Designing a minibinder against ATP phosphoribosyltransferase

The target is ATP phosphoribosyltransferase from Pseudomonadota, possibly a single domain of it.

Target sequence: MLARRIQSVQQAQERKYIVFHAPKSALERIAQKLPGAESPTILPLPGSSDKVAVHVVSSERVFWNTLETIQELGASSILVLPIEKMLE

Starting minibinder: GPVTLEELLALKRRVALERYGRTGIVELAAPDLNGNPVALGFVADEDDDDDDAPAIFIIAAYDPERDEVYIAAAPSVTRAQARRMLGLR

Predicted starting complex, target first:
């Protein structure tokens, strides 16, 4: 009943957890290209003064050309992970 | 409600053990720049330290805007990729 609908919607609108490294100076431009990047998780990278680790939960499907665009803007080490929402 | 770093790390470890049969080899749990907790790390065969050896990268994160806890996992990465994601060489 509802469980089948929920699973079907999740498969059709699967959001992704996107992880990459980027120079701090590139973050604003990269955020403009990623849907849902309004409140990214930003962690320092050991041994780097100019790069940070960035985590974004996409608000919609992310296409290859979007990933290529942020790479051109300075994102590196890009990893795209499926998300599982945990219910308590 | 808000989740502590300790609770989030415990969740990540539980997922690693229950789904992948291992606990983390390398782990990081820290607040992000907005103070929200993130726990991440990888699990792999401790005796196989080849850069191309398989690893599983696992993230547990709290999204305060939605009040949701997420697990994100990449079960088919290499140890080198996993180290790089943690900012390690």
């Amino acid at each position: 009943m509802l469980a089948r609908r929920i699973q079907s919607v999740q498969q059709a609108q699967e959001r992704k957890y996107i992880v990459f490294h980027a120079p701090k100076s590139a973050l604003e431009r990269i955020a403009q290209k990623l849907p849902g990047a309004e409140s990214p998780t930003i962690l320092p990278l050991p041994g780097s003064s100019d790069k940070v680790a960035v985590h974004v939960v996409s608000s919609e499907r992310v296409f290859w050309n979007t990933l290529e665009t942020i790479q051109e803007l300075g994102a590196s080490s890009i990893l795209v992970l499926p998300i599982e929402k945990m219910l308590e | 409600g808000p989740v502590t770093l300790e609770e989030l790390l415990a969740l990540k470890r539980r997922v690693a053990l229950e789904r992948y049969g291992r606990t983390g080899i390398v782990e990081l749990a820290a607040p992000d720049l907005n103070g929200n907790p993130v726990a991440l790390g990888f699990v792999a065969d401790e005796d196989d330290d080849d850069d191309d050896a398989p690893a599983i990268f696992i993230i547990a994160a709290y999204d305060p805007e939605r009040d949701e806890v997420y697990i994100a996992a990449a079960p088919s990465v290499t140890r080198a990729q996993a180290r790089r994601m943690l900012g390690l060489r």

All structures and binding outcomes here are computed predictions rather than measurements.

The first trial puts aspartate in place of Asn34, in a binder loop, and the result is a predicted loss. The asparagine brushes the target's Pro40, while the aspartate holds no steady contact. So light a touch explains little, but the added negative charge may be unwelcome near the target's Glu38. The starting design remains the running best.

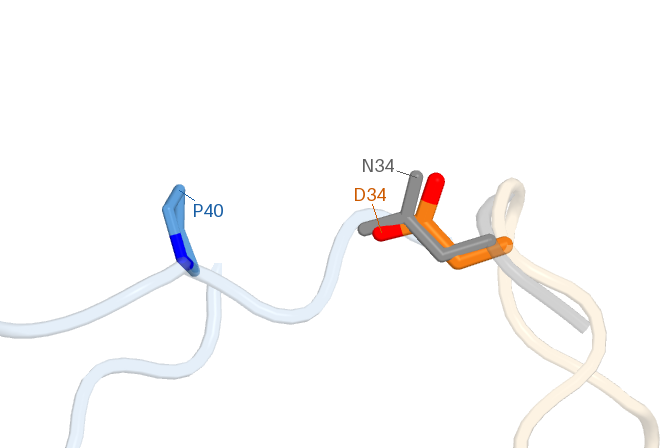
Aspartate in place of binder Asn34 near target Pro40, with the old side chain gray, the new one orange and target residues blue. In every panel, a dashed line is a polar contact in that particular model; a bond that most other predictions lack is treated as absent in the text.

With arginine in place of Asn34, the design is a better predicted binder. The light contact moves from the target's Pro40 to Glu38 and Ser39, and the binder's Glu65 loses its hydrogen bond to Ser39. No salt bridge appears, but a general attraction to Glu38 would account for both this result and that of aspartate. Arg34 joins the running best.

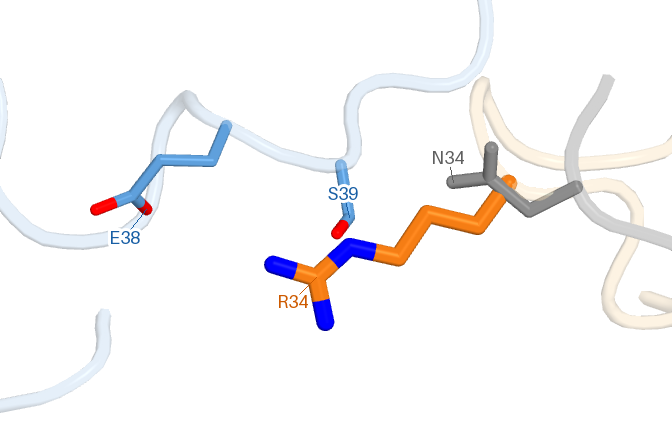
Arginine in place of binder Asn34, with target Glu38 and Ser39.

Glutamine in place of Leu28, on the binder's first strand, leaves predicted binding essentially unchanged. Neither side chain touches the target steadily, which probably explains the tolerance. A backbone hydrogen bond appears elsewhere, between binder Met85 and target His21, without evident benefit. Leucine stays.

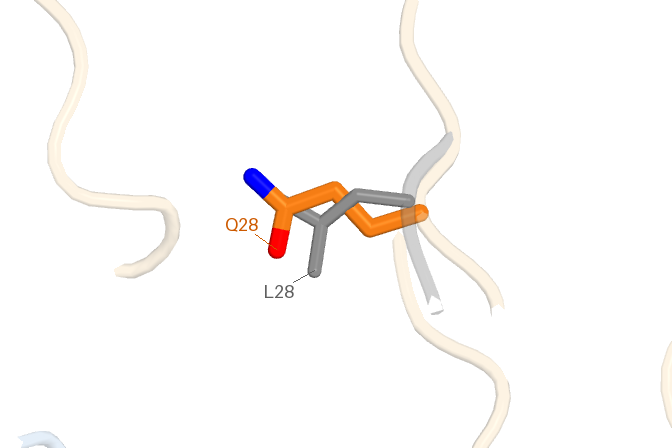
Glutamine in place of binder Leu28, with no target residue close enough to draw.

Next comes methionine in place of Gly87, in the binder's tail, for a predicted loss. Glycine grazes the target loop at Pro44, Leu45 and Pro46, whereas methionine packs against His21, Leu45 and Ala53. The extra packing does not account for the result, though the tail may need glycine's backbone freedom. The swap is dropped.

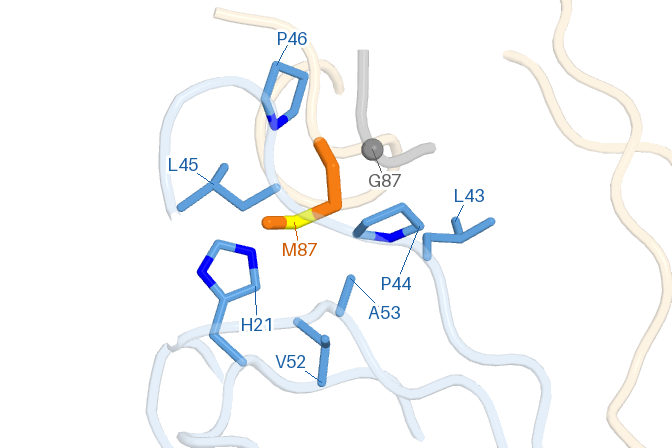
Methionine in place of binder Gly87, with target His21, Leu43 to Pro46, Val52 and Ala53.

A trial of histidine in place of Arg19, on the binder's first helix, gives a large predicted loss. Arginine forms a salt bridge with the target's Glu84, and with histidine the binder cannot be placed reliably on the target. Being shorter and mostly uncharged, histidine probably cannot maintain that pairing. Arg19 is retained.

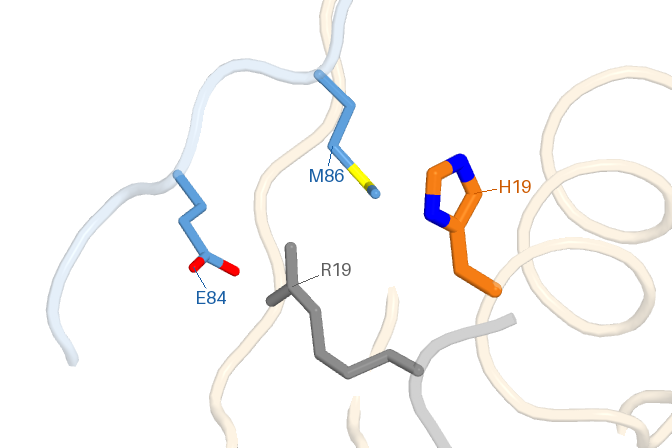
Histidine in place of binder Arg19, with target Glu84 and Met86.

Valine in place of Asp32, in the binder loop that carries Arg34, brings a predicted gain. The aspartate rests against the target's Ser39, while valine packs on Thr41 and Leu43. Its branched hydrocarbon side chain plausibly suits the methyl groups of that target strand, and the swap also removes a negative charge from the loop. The running best now has Val32 and Arg34.

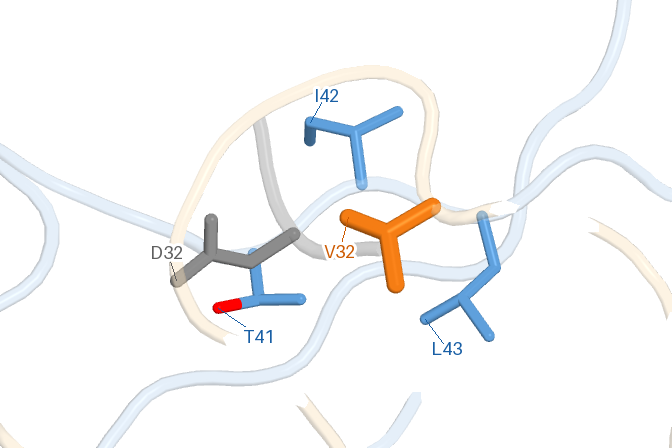
Valine in place of binder Asp32, with target Thr41, Ile42 and Leu43.

In the same loop, alanine in place of Gly35 makes a much poorer predicted binder. Glycine lightly touches the target's Pro40 and Thr41, but the alanine variant has no dependable docking position. Even a methyl group may crowd this spot, or the loop may require a backbone turn that only glycine makes easily. Glycine stays.

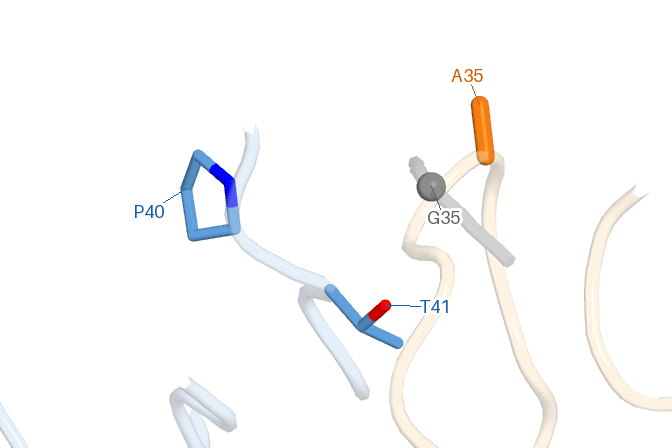
Alanine in place of binder Gly35, with target Pro40 and Thr41.

On the binder's third strand, lysine in place of Ile59 produces a large predicted loss. Isoleucine packs against the target's Tyr17, and with lysine the arrangement of the complex becomes uncertain. The likely cost is bringing a charge, which prefers water, into a nonpolar contact. The swap is discarded.

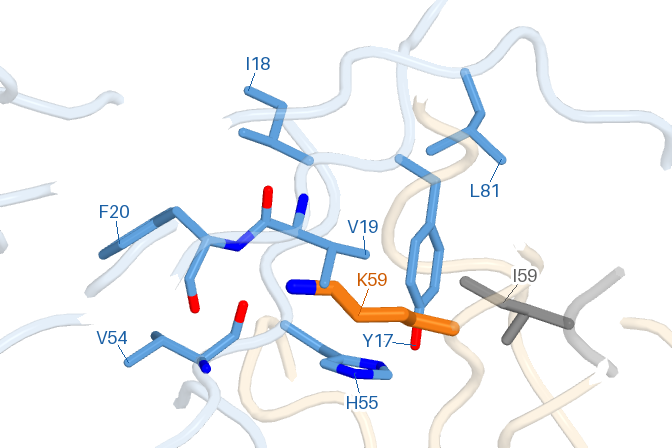
Lysine in place of binder Ile59, with target Tyr17 to Phe20, Val54, His55 and Leu81.

When the binder has glutamine in place of Gly35, the predicted loss is large. Glycine's close approach to the target's Pro40 and Thr41 again gives way to a complex that cannot be modelled with confidence. Since a small nonpolar side chain and a longer polar one fare alike, the difficulty seems to be having a side chain at all. Gly35 remains.

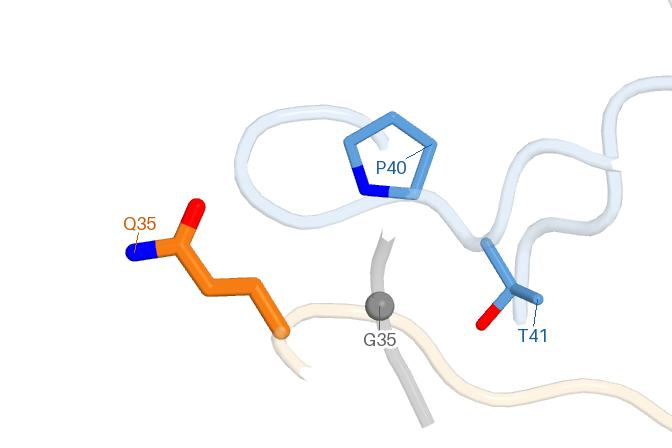
Glutamine in place of binder Gly35, with target Pro40 and Thr41.

With leucine in place of Ala72, on the binder's fourth strand, the design is a far poorer predicted binder. Alanine fits against the target's Tyr17 and Leu81, whereas the leucine variant finds no convincing placement. Both residues are nonpolar, so size is the probable cause: extra bulk could wedge the two surfaces apart. Alanine is kept.

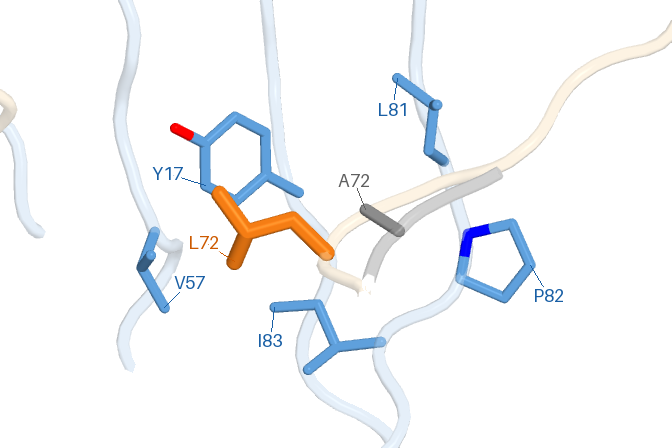
Leucine in place of binder Ala72, with target Tyr17, Val57 and Leu81 to Ile83.

Tryptophan in place of Leu86, on the binder's second helix, leads to a large predicted loss. Leucine skims the target's Pro46, and tryptophan only skims Leu43 and Ala53. These faint contacts do not explain so large an effect, although the bulky ring might disturb how the helix sits. The running best is unchanged.

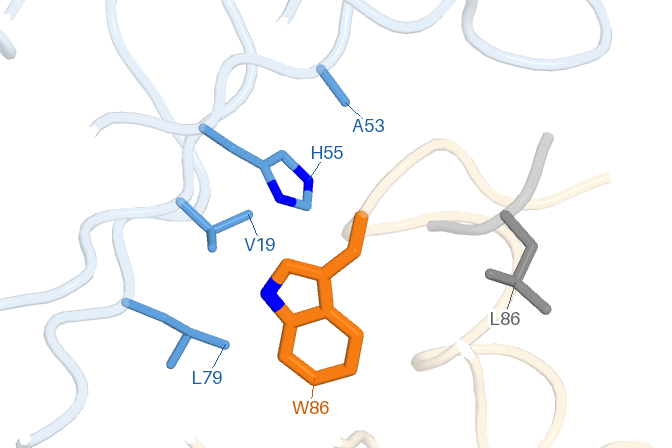
Tryptophan in place of binder Leu86, with target Val19, Ala53, His55 and Leu79.

Back on the binder's fourth strand, arginine in place of Ile71 gives a much poorer predicted binder. Isoleucine makes a backbone hydrogen bond with the target's Glu84 and packs on Met86. Arginine keeps both and adds packing and a salt bridge with Glu84, so the contacts alone would suggest the opposite result. Perhaps the strand needs a branched nonpolar residue, or the new charge competes with binder Arg19, which already pairs with Glu84. Ile71 stays.

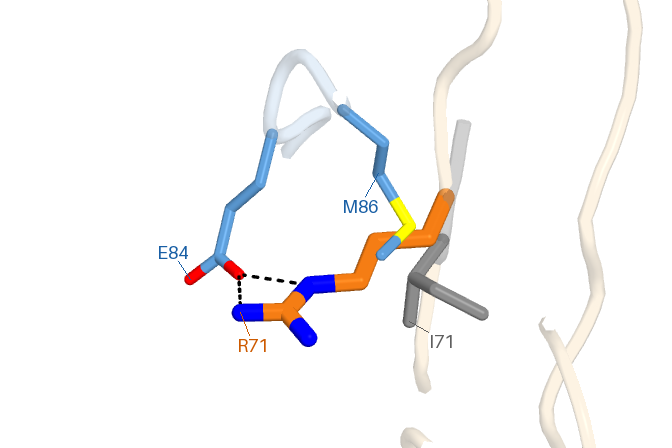
Arginine in place of binder Ile71, with target Glu84 and Met86.

The next trial sets threonine in place of Leu33, between binder Val32 and Arg34, with a large predicted loss. Leucine forms a backbone hydrogen bond with the target's Ile42 and packs on Ile42, Leu43 and Pro44. With threonine, no trustworthy model of the complex emerges. The shorter, more polar side chain probably cannot fill leucine's role, and it is not adopted.

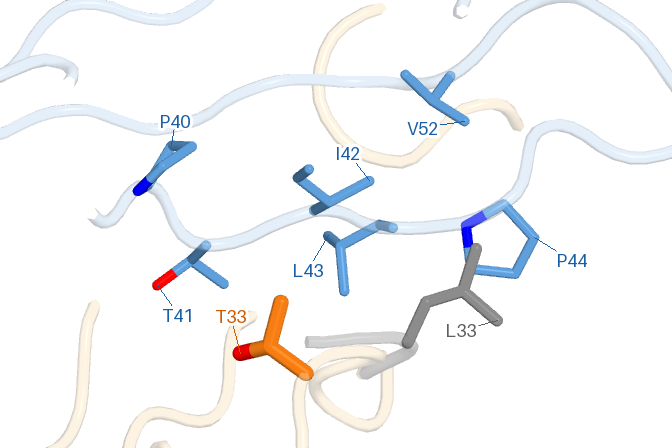
Threonine in place of binder Leu33, with target Pro40 to Pro44 and Val52.

Earlier in that binder loop, valine in place of Ala30 yields a predicted loss. Alanine packs on the target's Pro44, and valine on Leu43 instead. Trading one nonpolar contact for another does not clearly explain the outcome, but the added bulk may nudge the loop out of position. Alanine remains.

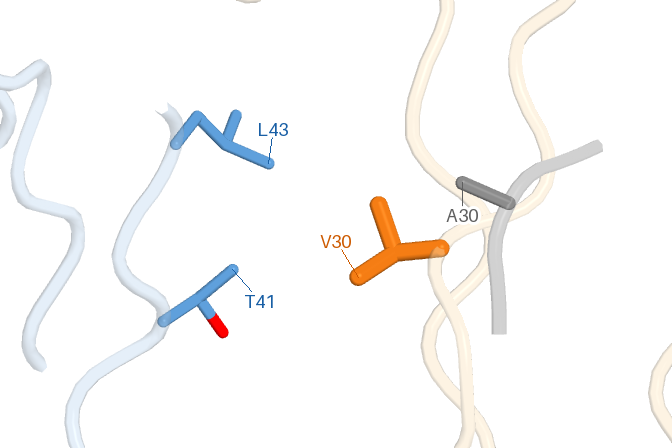
Valine in place of binder Ala30, with target Thr41 and Leu43.

A design with tryptophan in place of Leu33 is a poorer predicted binder. Leucine's backbone bond to target Ile42 and its packing from Ile42 to Pro44 disappear. Tryptophan instead lies against the target's Ser39 and Val57 and hydrogen-bonds to the Ser39 backbone. Binder Pro31 gains packing on target Thr41, and binder Arg34 a salt bridge with target Glu38. The loop appears to shift to a less favorable position, and the swap is set aside.

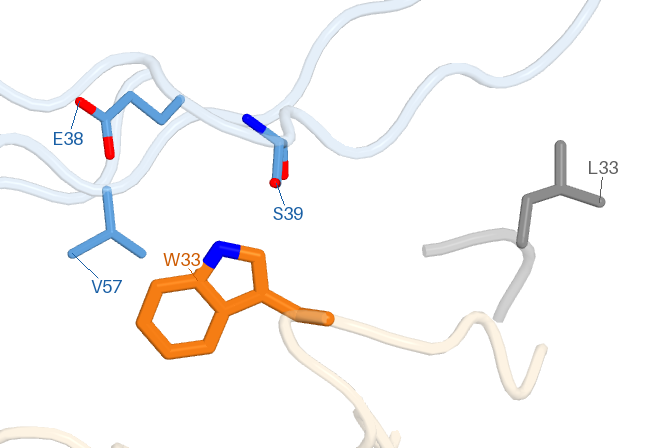
Tryptophan in place of binder Leu33, with target Glu38, Ser39 and Val57.

For tyrosine in place of Leu33, the outcome is a predicted loss. Tyrosine also gives up leucine's backbone bond and packing, resting on the target's Ser39, while binder Leu40 gains packing on target Leu43. Taken with threonine and tryptophan, this suggests that a medium-sized aliphatic side chain best holds the loop against the target strand. Leu33 is retained.

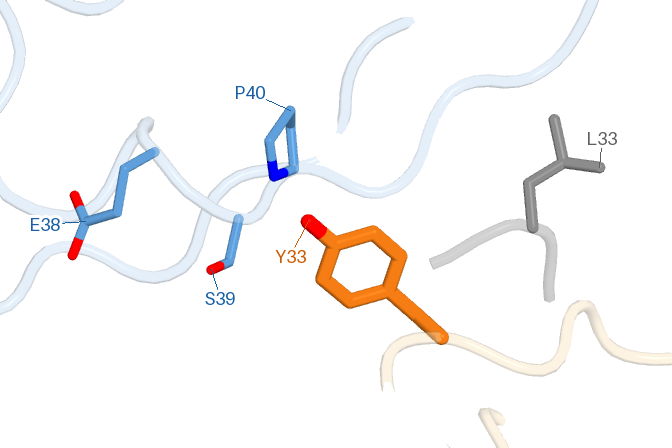
Tyrosine in place of binder Leu33, with target Glu38, Ser39 and Pro40.

Glutamine in place of Leu40, on the binder's second strand, gives a predicted gain. Both side chains make only glancing contact with the target's Leu43 and His55, and elsewhere binder Ile59 gains packing on target Leu81. The local contacts offer no explanation, though a polar residue may suit a partly exposed position or let the sheet settle closer. Gln40 enters the running best.

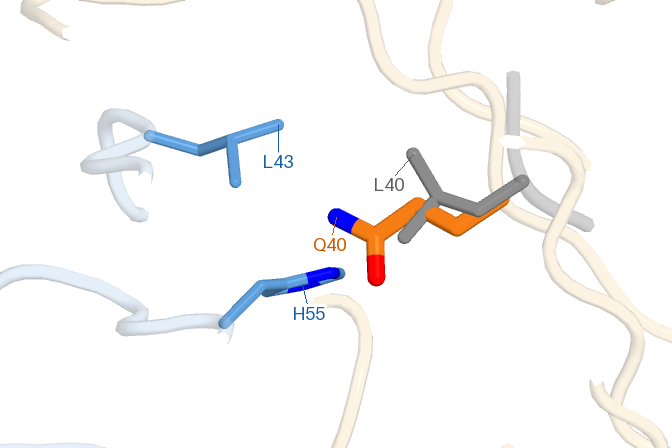
Glutamine in place of binder Leu40, with target Leu43 and His55.

The best design overall carries Val32, Arg34 and Gln40, and is a far better predicted binder than the start, with a confidently modelled interface. In this model, binder Arg34 packs on target Ile42 and joins Leu33 in backbone hydrogen bonding to it, so charge may be only part of arginine's contribution.

Final minibinder: GPVTLEELLALKRRVALERYGRTGIVELAAPVLRGNPVAQGFVADEDDDDDDAPAIFIIAAYDPERDEVYIAAAPSVTRAQARRMLGLR

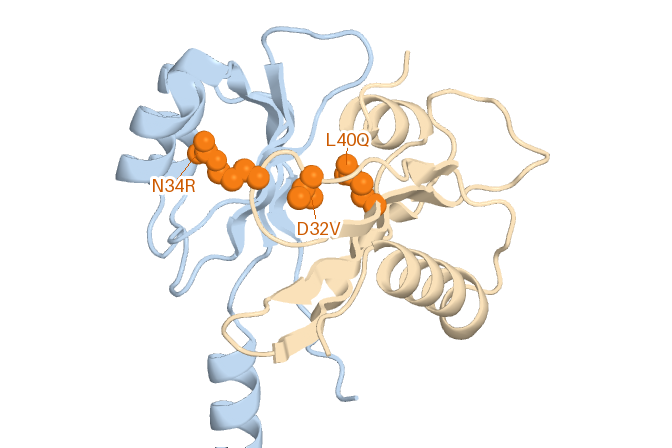
The whole final complex, with the target pale blue, the binder pale orange and the side chains that differ from the start as orange spheres.

The predictions favor a binder that makes backbone hydrogen bonds to two stretches of this target. At target Glu84 and Met86, the partners are binder Ile71 and Val69, supported by the salt bridge from binder Arg19 to Glu84. At target Ile42, the partner is a loop with nonpolar valine at 32, leucine at 33, arginine at 34 and glycine at 35. Between these stretches, target Tyr17 and Leu81 are met by closely fitting nonpolar residues, binder Ile59 and Ala72, while polar glutamine is preferred to leucine at binder position 40. Binder Glu68, Tyr70 and Met85 also make extensive contact, but their importance is untested.

The predictions disfavor aspartate at binder positions 32 and 34, positive charge at 59 or 71, histidine at 19, and threonine or aromatic rings at 33. They also disfavor the larger side chains tried at 30, 35, 72, 86 and 87. On this target, added contacts, even salt bridges, do not by themselves make a better predicted binder.